Biochemist: The target is a GrpB family protein from Alphaproteobacteria: MKVIRPHDPRWKELFTVEAQSLRAQLGQTALQIEHIGSTAIPNILAKPIIDIVVEAASLEDLEAQTPAMVKIGYESRGEHGIPGRRYFKKRRDGSGVGYHVHSFARGSTHIVRHVQFRDFLLLEPDVAQEYSALKQTLASSTGVLVDDYVQRKSEFVGRVQRLASLRFSEAAE

The starting nanobody, numbered sequentially along its chain, is: QVQLQESGGGLVQAGGSLRLSCAASGNIDSLNRMGWYRQAPGKEREFVAAITSTGITKYADSVKGRFTISRDNAKNTVYLQMNSLKPEDTAVYYCASDAGLYWGQGTQVTVSS

The predicted pose of the binder on its target:
């Protein structure tokens, strides 16, 4: 059972340690390493999973990352439903925290969407609380409501991604 | 842990300017969002301005056009440039990280008529 939890400021510290390990192993092939997802957003509920996006310098570097990731304990999951992604999971240690790495080549719109989603929610606490409430509803749902929750969460995420894209377009002016 | 240190507060006449600084130390990766809040005597702490690590900003309506938040990543420092100050801007100003997970001790700003 995956249990959502109140925000834990140690999640950012754990990200920092893991990011150092990723940087050390991936070297110059990793242009950017970012903490994303719900654990990157304070004051909302999240499963204790540190989601990380890694920008690889090129498609060649992206493909080459798999052996390095396995060497530091990640299980490779390939694209896992998102074309152009290399997805990696690391089993929780004694802290009860898991790590999911989403690697993309430079220029991927998936990198932009993940970062903009995070940053929009960092600036919009009412929207972040709406997201947290949706997660609470799913966590308390059983059986027949699960598909409805998945759809509502997908619609919420899509709406926020569109709002974030607009916000970033206005800032770039 | 993150430690935040404000500076730059003081007494200024209405219409004047001040620049507040917030220097961050410790785990700087938790600086994805930095911001300023203020608390006037007898009032609740209220949001003033915030900036993310990617540089997008948000301002309270009461300060838009007068206050500017900026960030110097090399110095791990966030600034609040306050122009056209009004007596109602008088407050203790607090720097905050990650929407209030970490707070500074505050710096007093007093705007006289």
């Amino acid at each position: 059972m995956k249990v959502i939890r109140p925000h834990d400021p140690r999640w950012k510290e754990l990200f920092t340690v893991e990011a150092q390990s990723l940087r050390a192993q991936l070297g110059q092939t990793a242009l950017q390493i970012e903490h994303i997802g719900s654990t990157a957003i304070p004051n909302i509920l999240a499963k204790p999973i540190i989601d990380i996006v890694v920008e690889a310098a090129s498609l060649e570097d992206l493909e080459a990352q798999t052996p390095a990731m396995v060497k530091i304990g990640y299980e490779s999951r390939g694209e896992h439903g998102i074309p152009g992604r290399r997805y990696f999971k690391k089993r929780r240690d004694g802290s009860g925290v898991g790590y999911h790495v989403h690697s993309f080549a430079r220029g991927s719109t998936h990198i932009v969407r993940h970062v903009q989603f995070r940053d929009f929610l960092l600036l919009e606490p009412d929207v972040a609380q709406e997201y947290s409430a949706l997660k609470q509803t799913l966590a308390s749902s059983t059986g027949v409501l699960v598909d409805d929750y998945v759809q509502r969460k997908s619609e919420f995420v899509g709406r926020v991604q569109r709002l974030a894209s607009l916000r970033f377009s206005e800032a770039a002016e | 842990q993150v430690q935040l240190q404000e500076s730059g507060g003081g007494l200024v006449q209405a219409g004047g300017s001040l620049r507040l600084s917030c220097a961050a130390s410790g785990n700087i990766d938790s600086l994805n969002r930095m911001g300023w809040y203020r608390q006037a005597p007898g009032k609740e702490r209220e949001f003033v301005a915030a900036i993310t690590s990617t540089g997008i900003t948000k301002y309270a309506d009461s300060v838009k056009g007068r206050f500017t938040i900026s960030r110097d990543n090399a110095k791990n420092t966030v600034y609040l440039q306050m122009n056209s100050l009004k007596p109602e801007d008088t407050a203790v100003y607090y720097c905050a990280s990650d929407a209030g997970l970490y707070w500074g001790q505050g710096t007093q700003v007093t705007v006289s008529s």

Structural biologist: All structures and binding outcomes here are computed, and none has been tested experimentally.

Biochemist: What happens when the binder's Ala50, in CDR2, changes to Gln?

Structural biologist: Ala50 only grazes the target's Leu123. With Gln, the modelled interaction gets weaker, and no reliable binding mode emerges. A long polar side chain may fit poorly beside that leucine.

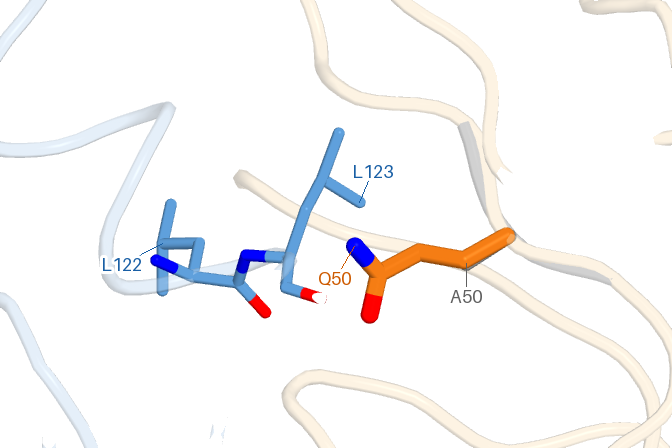
Ala50 to Gln, overlaid on the earlier pose near target Leu122 and Leu123, with the old side chain gray, the new one orange and target residues blue. Only one of the repeated predictions is pictured each time, with dashes for its possible hydrogen bonds; a bond that most other predictions lack is treated as absent in the text.

Biochemist: And Ile56 to Thr, in the same loop?

Structural biologist: Ile56 rests against the target's Leu123 and Phe168. Predicted affinity decreases, and the binder's placement becomes uncertain. Threonine's hydroxyl probably suits this hydrophobic patch poorly.

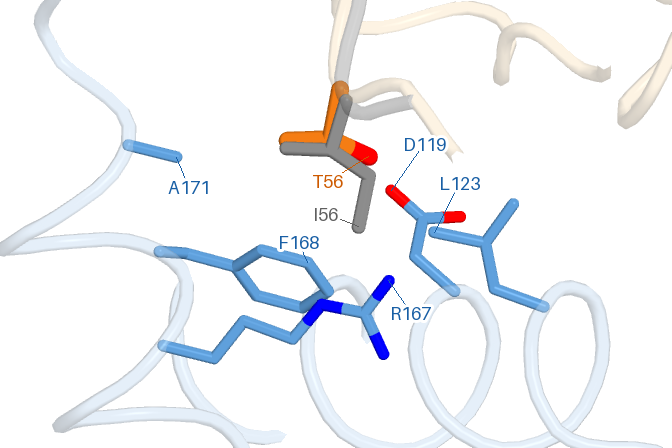
Ile56 to Thr, near target Leu123 and Phe168.

Biochemist: How about Ala99 to Val, in CDR3?

Structural biologist: Ala99 hydrogen-bonds through its backbone to Asn43, in a target loop. The modelled interface improves, so Val99 is carried forward. It trades that bond for packing against the target's Pro42, while the binder's Ser53 gains a hydrogen bond to target Arg118. The extra nonpolar contact plausibly helps.

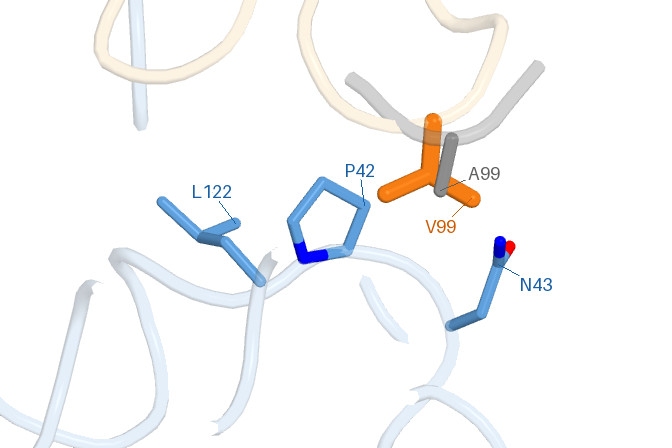
Ala99 to Val, near target Pro42, Asn43 and Leu122.

Biochemist: With Val99 in place, what does Asn32 to Arg do in CDR1?

Structural biologist: Asn32 lies against the target's Arg118 and hydrogen-bonds to it. The change is predicted to be strongly deleterious, leaving no dependable pose. Arginine may be too bulky here, and it would put two positive charges together.

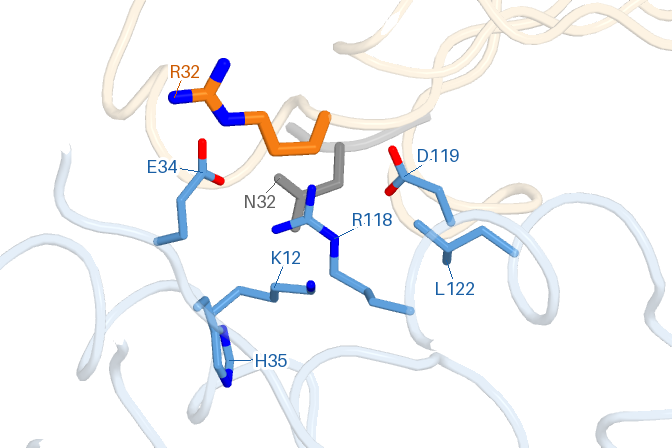
Asn32 to Arg, overlaid on the earlier pose near target Arg118 and Leu122.

Biochemist: What about Ser30 to Ala, also in CDR1?

Structural biologist: Ser30 touches the target's Lys12. This is predicted to be neutral, and Ser stays. Alanine keeps the contact, suggesting the hydroxyl is dispensable. Elsewhere, binder Asn27 gains a hydrogen bond to target Thr16, while binder Ser53 loses its bond to Arg118.

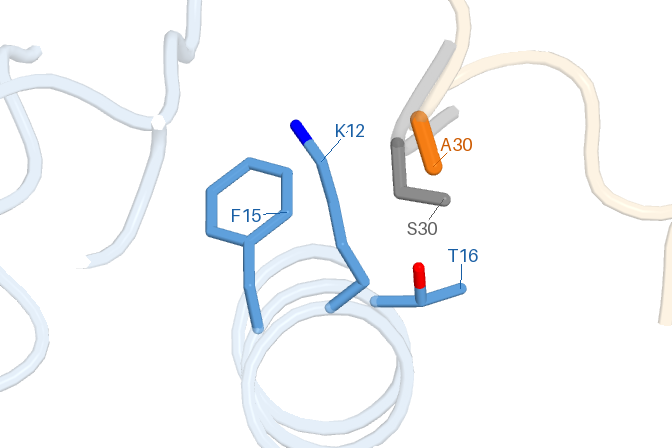
Ser30 to Ala, near target Lys12, Phe15 and Thr16.

Biochemist: Suppose Asp29 to Phe and Arg33 to Tyr come together in CDR1.

Structural biologist: Asp29 just brushes the target's Phe15 and Thr16. Arg33 lies against target Leu122 and hydrogen-bonds to its backbone. Predicted affinity increases greatly, and both changes join the best design so far.

Phe29 covers Phe15, Thr16 and Ala19 on a target helix, and Tyr33 gives up the hydrogen bond but spans Leu122 and Leu123. The binder's Asn27 also bonds to target Glu13 and Thr16. Aromatic rings likely suit these largely nonpolar surfaces better than charges, though neither change can be credited separately.

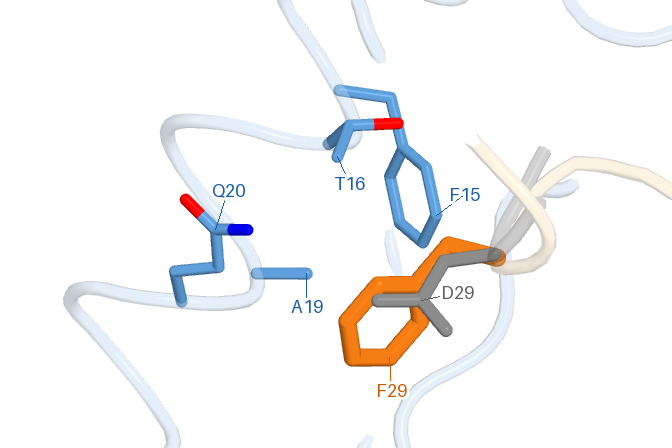
Asp29 to Phe, near target Phe15, Thr16, Ala19 and Gln20.

Biochemist: On that design, how does Thr52 to Asn fare in CDR2?

Structural biologist: Thr52 hydrogen-bonds to the target's Asp119 and nestles against both it and Leu123. The modelled interface deteriorates sharply, with no trustworthy pose. Asparagine can also donate hydrogen bonds, so threonine's compact shape and methyl group may be what matter.

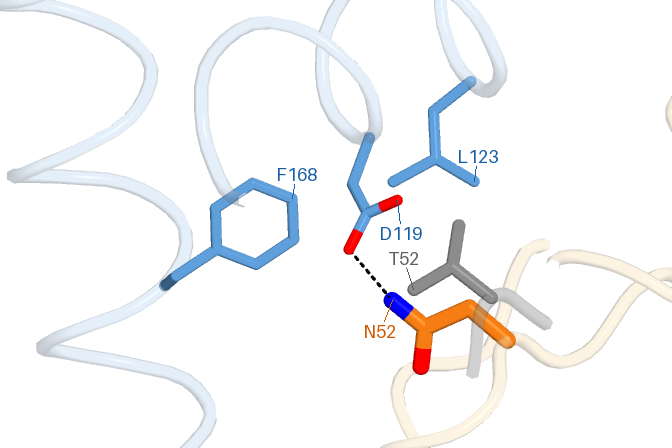
Thr52 to Asn, near target Asp119, Leu123 and Phe168.

Biochemist: And Asn32 to Phe?

Structural biologist: Asn32 still leans on the target's Arg118. The modelled interaction gets much weaker, and the binder has no clear placement. Phenylalanine is uncharged, so bulk looks like the problem it shares with arginine.

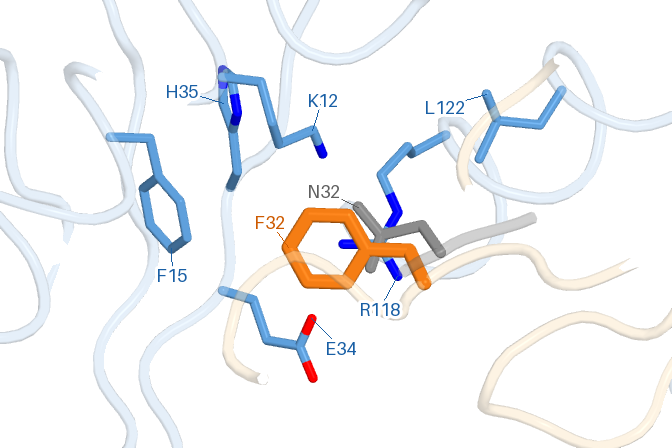
Asn32 to Phe, near target Lys12, His35 and Arg118.

Biochemist: What if Thr52 to Asp is paired with Ile56 to Val?

Structural biologist: Thr52 contacts the target's Asp119 and Leu123, and Ile56 contacts Leu123 and Phe168. Together the changes are predicted to be highly deleterious, and the pose is unresolved. Asp52 would face another negative charge in Asp119, a plausible cause, but valine's share is unknown.

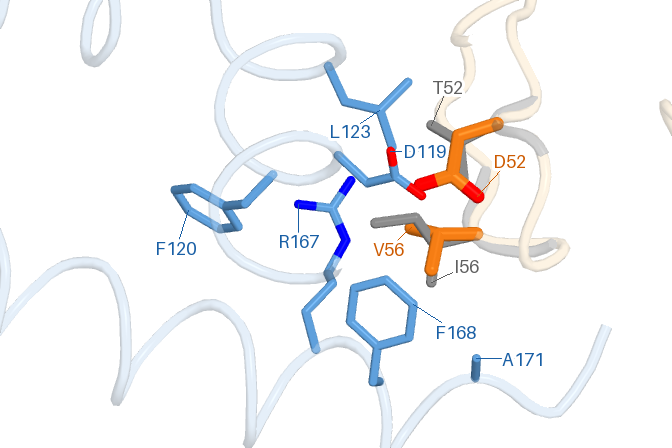
Thr52 to Asp and Ile56 to Val, overlaid on the earlier pose near target Asp119, Leu123 and Phe168.

Biochemist: How about Asn32 to Trp with Asp98 to Phe?

Structural biologist: Asn32 sits against the target's Arg118, while Asp98, in CDR3, forms a salt bridge with target Lys12. Predicted affinity decreases steeply, and no convincing complex emerges. The pair adds bulk at position 32 and removes a charge partner for Lys12; either could be responsible.

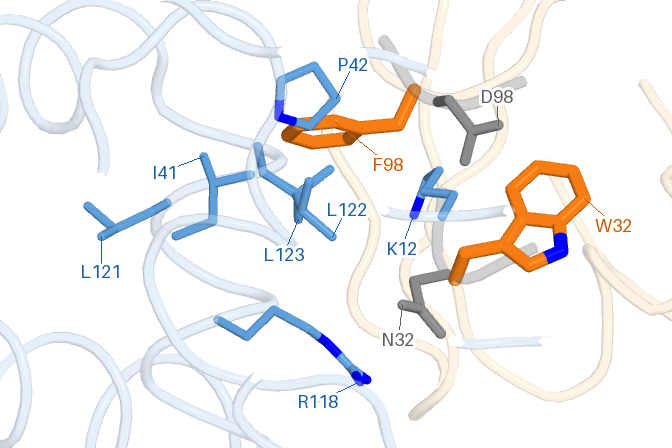
Asn32 to Trp and Asp98 to Phe, overlaid on the earlier pose near target Lys12, Pro42 and Arg118.

Biochemist: What does Ile56 to Pro do?

Structural biologist: Ile56 is still packed against the target's Leu123 and Phe168. The modelled interaction gets stronger, and Pro56 is kept. Proline touches only Phe168, but CDR1's contacts shift too: Phe29 additionally reaches target Gln20 and Ile33, and Asn27 bonds to Gln20 instead of Glu13 and Thr16. The binder's Gln1 loses its backbone bond to Glu13.

Unlike threonine, proline is nonpolar, and it may stiffen CDR2. The local contacts alone don't explain the gain.

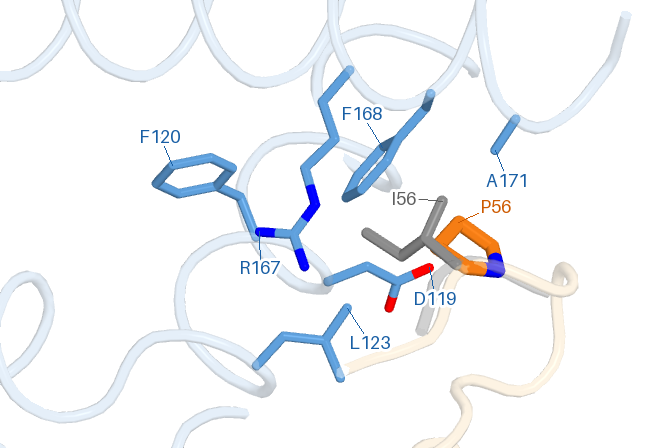
Ile56 to Pro, near target Leu123, Arg167 and Phe168.

Biochemist: With Pro56 included, what about Asn32 to Trp plus Tyr33 to Leu?

Structural biologist: Asn32 meets the target's Arg118, and Tyr33 covers Leu122 and Leu123. The modelled interface deteriorates markedly. Yet Leu33 retains both leucines, and Trp32 reaches target Lys12, Phe15 and His35 as well as Arg118. Binder Asn27 loses its bond to Gln20 and rests on Thr16.

Touching more residues need not mean fitting better. Crowding at position 32 would match the earlier steps, though losing the tyrosine ring may contribute.

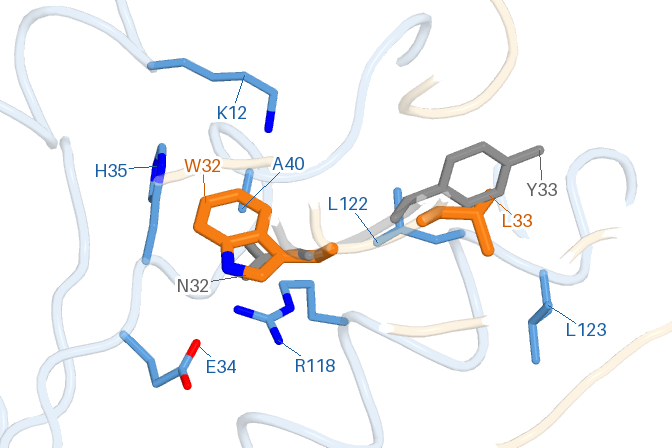
Asn32 to Trp and Tyr33 to Leu, near target His35, Arg118, Leu122 and Leu123.

Biochemist: And Ser30 to Glu?

Structural biologist: Ser30 now hydrogen-bonds through its backbone to the target's Lys12. Predicted affinity decreases substantially. Glu30 ends up near the target's Glu34, and the binder's Asp98 loses its salt bridge to Lys12. Binder Lys58 also stops packing against Glu124, while Thr54 picks up target Val115. Since alanine was tolerated, the added length and repulsion between glutamates are the likely trouble.

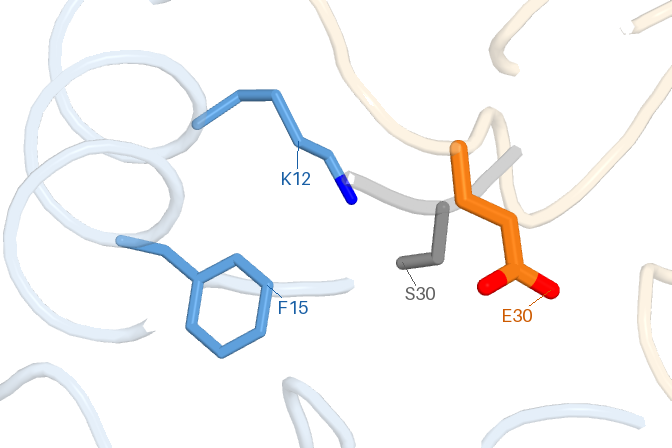
Ser30 to Glu, near target Lys12 and Phe15.

Biochemist: What comes of Phe29 to Leu together with Thr52 to Tyr?

Structural biologist: Phe29 spreads over the target's Phe15, Thr16, Ala19, Gln20 and Ile33, while Thr52 sits against Asp119 and Leu123. The modelled interaction gets far weaker, with no credible pose. Leucine may cover too little of the helix, and tyrosine may overfill threonine's space, but the effects can't be separated.

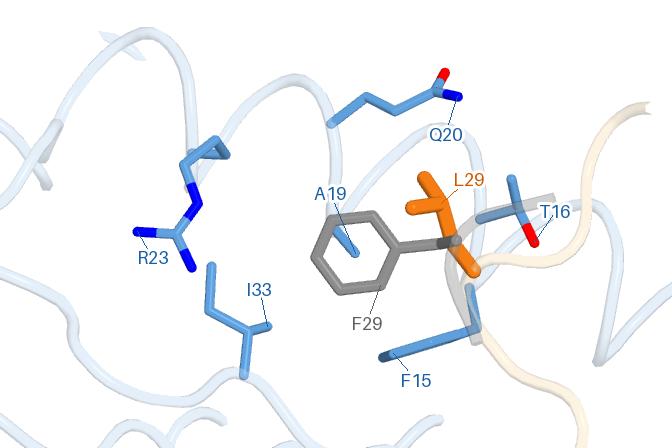
Phe29 to Leu, overlaid on the earlier pose near target Phe15, Thr16, Ala19, Gln20 and Ile33.

Biochemist: How does Lys58 to Arg fare, in CDR2?

Structural biologist: Lys58 lies along the target's Leu123 and Glu124, hydrogen-bonding to the backbone of the first and forming a salt bridge with the second. The change is predicted to be deleterious. Arginine keeps the Leu123 contacts but loses Glu124. In CDR1, Asn27 and Phe29 both let go of Gln20, and Phe29 also leaves Ile33. The charge is unchanged, so side-chain geometry probably matters.

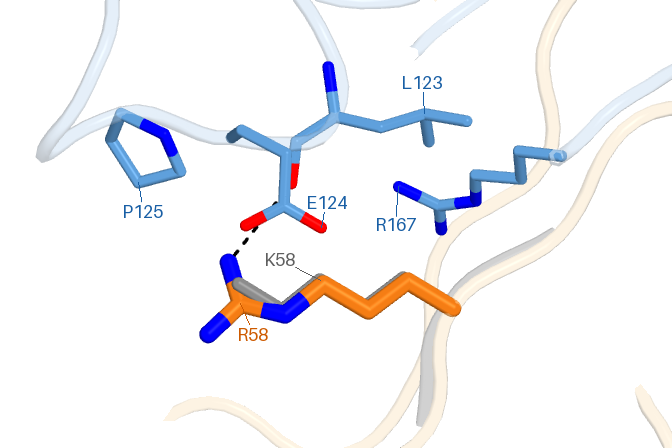
Lys58 to Arg, near target Leu123 and Glu124.

Biochemist: Consider Thr52 to Gly with Asp98 to Gln.

Structural biologist: Thr52 rests on the target's Asp119 and Leu123, and Asp98 pairs with Lys12. The modelled interface deteriorates severely, and the binding mode is uncertain. Glycine has no side chain to pack, and neutral glutamine can't form a salt bridge. Either loss, or both, could account for it.

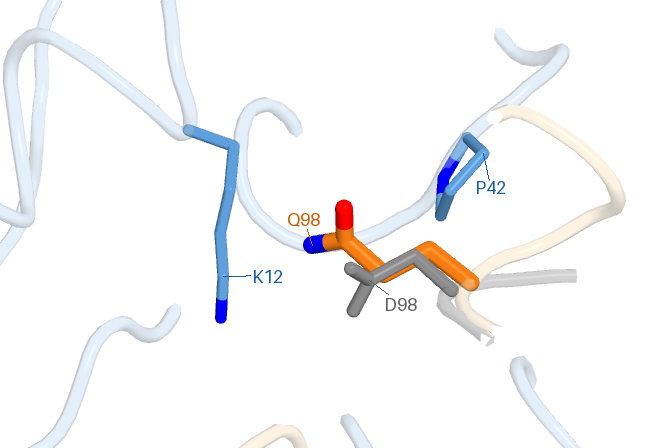
Asp98 to Gln, overlaid on the earlier pose near target Lys12 and Pro42.

Biochemist: And Asn32 to Gly?

Structural biologist: Asn32 remains against the target's Arg118. Predicted affinity decreases, though less than with the large residues here. Gly32 loses Arg118 and only skims Leu122. Binder Ser30 loses its backbone bond to Lys12, while Thr54 gains contact with Val115. This site seems to need some side chain, but not a big one.

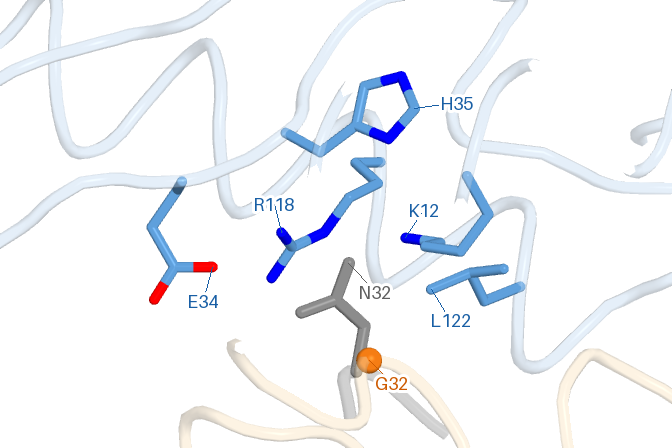
Asn32 to Gly, near target Lys12, Arg118 and Leu122.

Biochemist: Which design comes out best overall?

Structural biologist: The one combining Asp29 to Phe, Arg33 to Tyr, Ile56 to Pro and Ala99 to Val. Its interface is confidently modelled, and its predicted affinity is far above that of the starting nanobody.

Its sequence is: QVQLQESGGGLVQAGGSLRLSCAASGNIFSLNYMGWYRQAPGKEREFVAAITSTGPTKYADSVKGRFTISRDNAKNTVYLQMNSLKPEDTAVYYCASDVGLYWGQGTQVTVSS

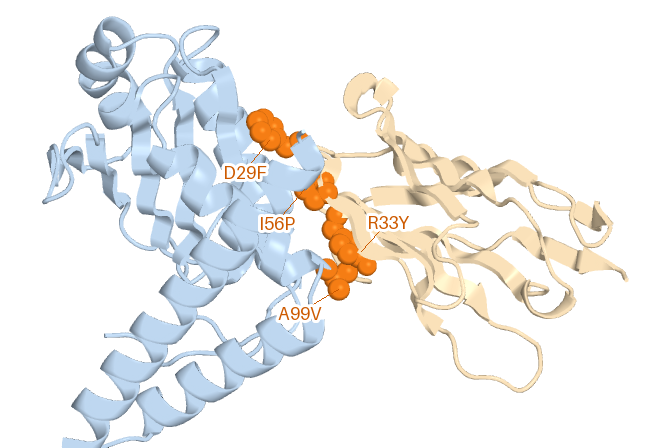
The whole final complex, with the target pale blue, the binder pale orange and side chains that differ from the start as orange spheres.

Biochemist: So what does this target want from a binder?

Structural biologist: The predictions favor aromatic and nonpolar side chains on its hydrophobic patches. The binder's Phe29 covers the helix around target Phe15 and Ala19, and Tyr33 covers Leu122 and Leu123, although those two are only supported as a pair. Pro56 meets Phe168, and Val99 meets Pro42 and Leu122.

Around these, they favor keeping the binder's Asn32 against target Arg118, Thr52 against Asp119 and Leu123, Lys58 paired with Glu124, and a small residue such as Ser or Ala at position 30. Asp98, paired with Lys12, looks worth keeping, though it is never changed alone. Hydrogen bonds from binder Asn27 to Gln20, Thr54 to Asp119 and the Thr57 backbone to Arg167 complete the modelled interface.

They disfavor bulk or glycine at binder position 32, replacing Thr52, Gln at 50, Thr at 56, Arg at 58, and new acidic side chains beside the target's Glu34 or Asp119.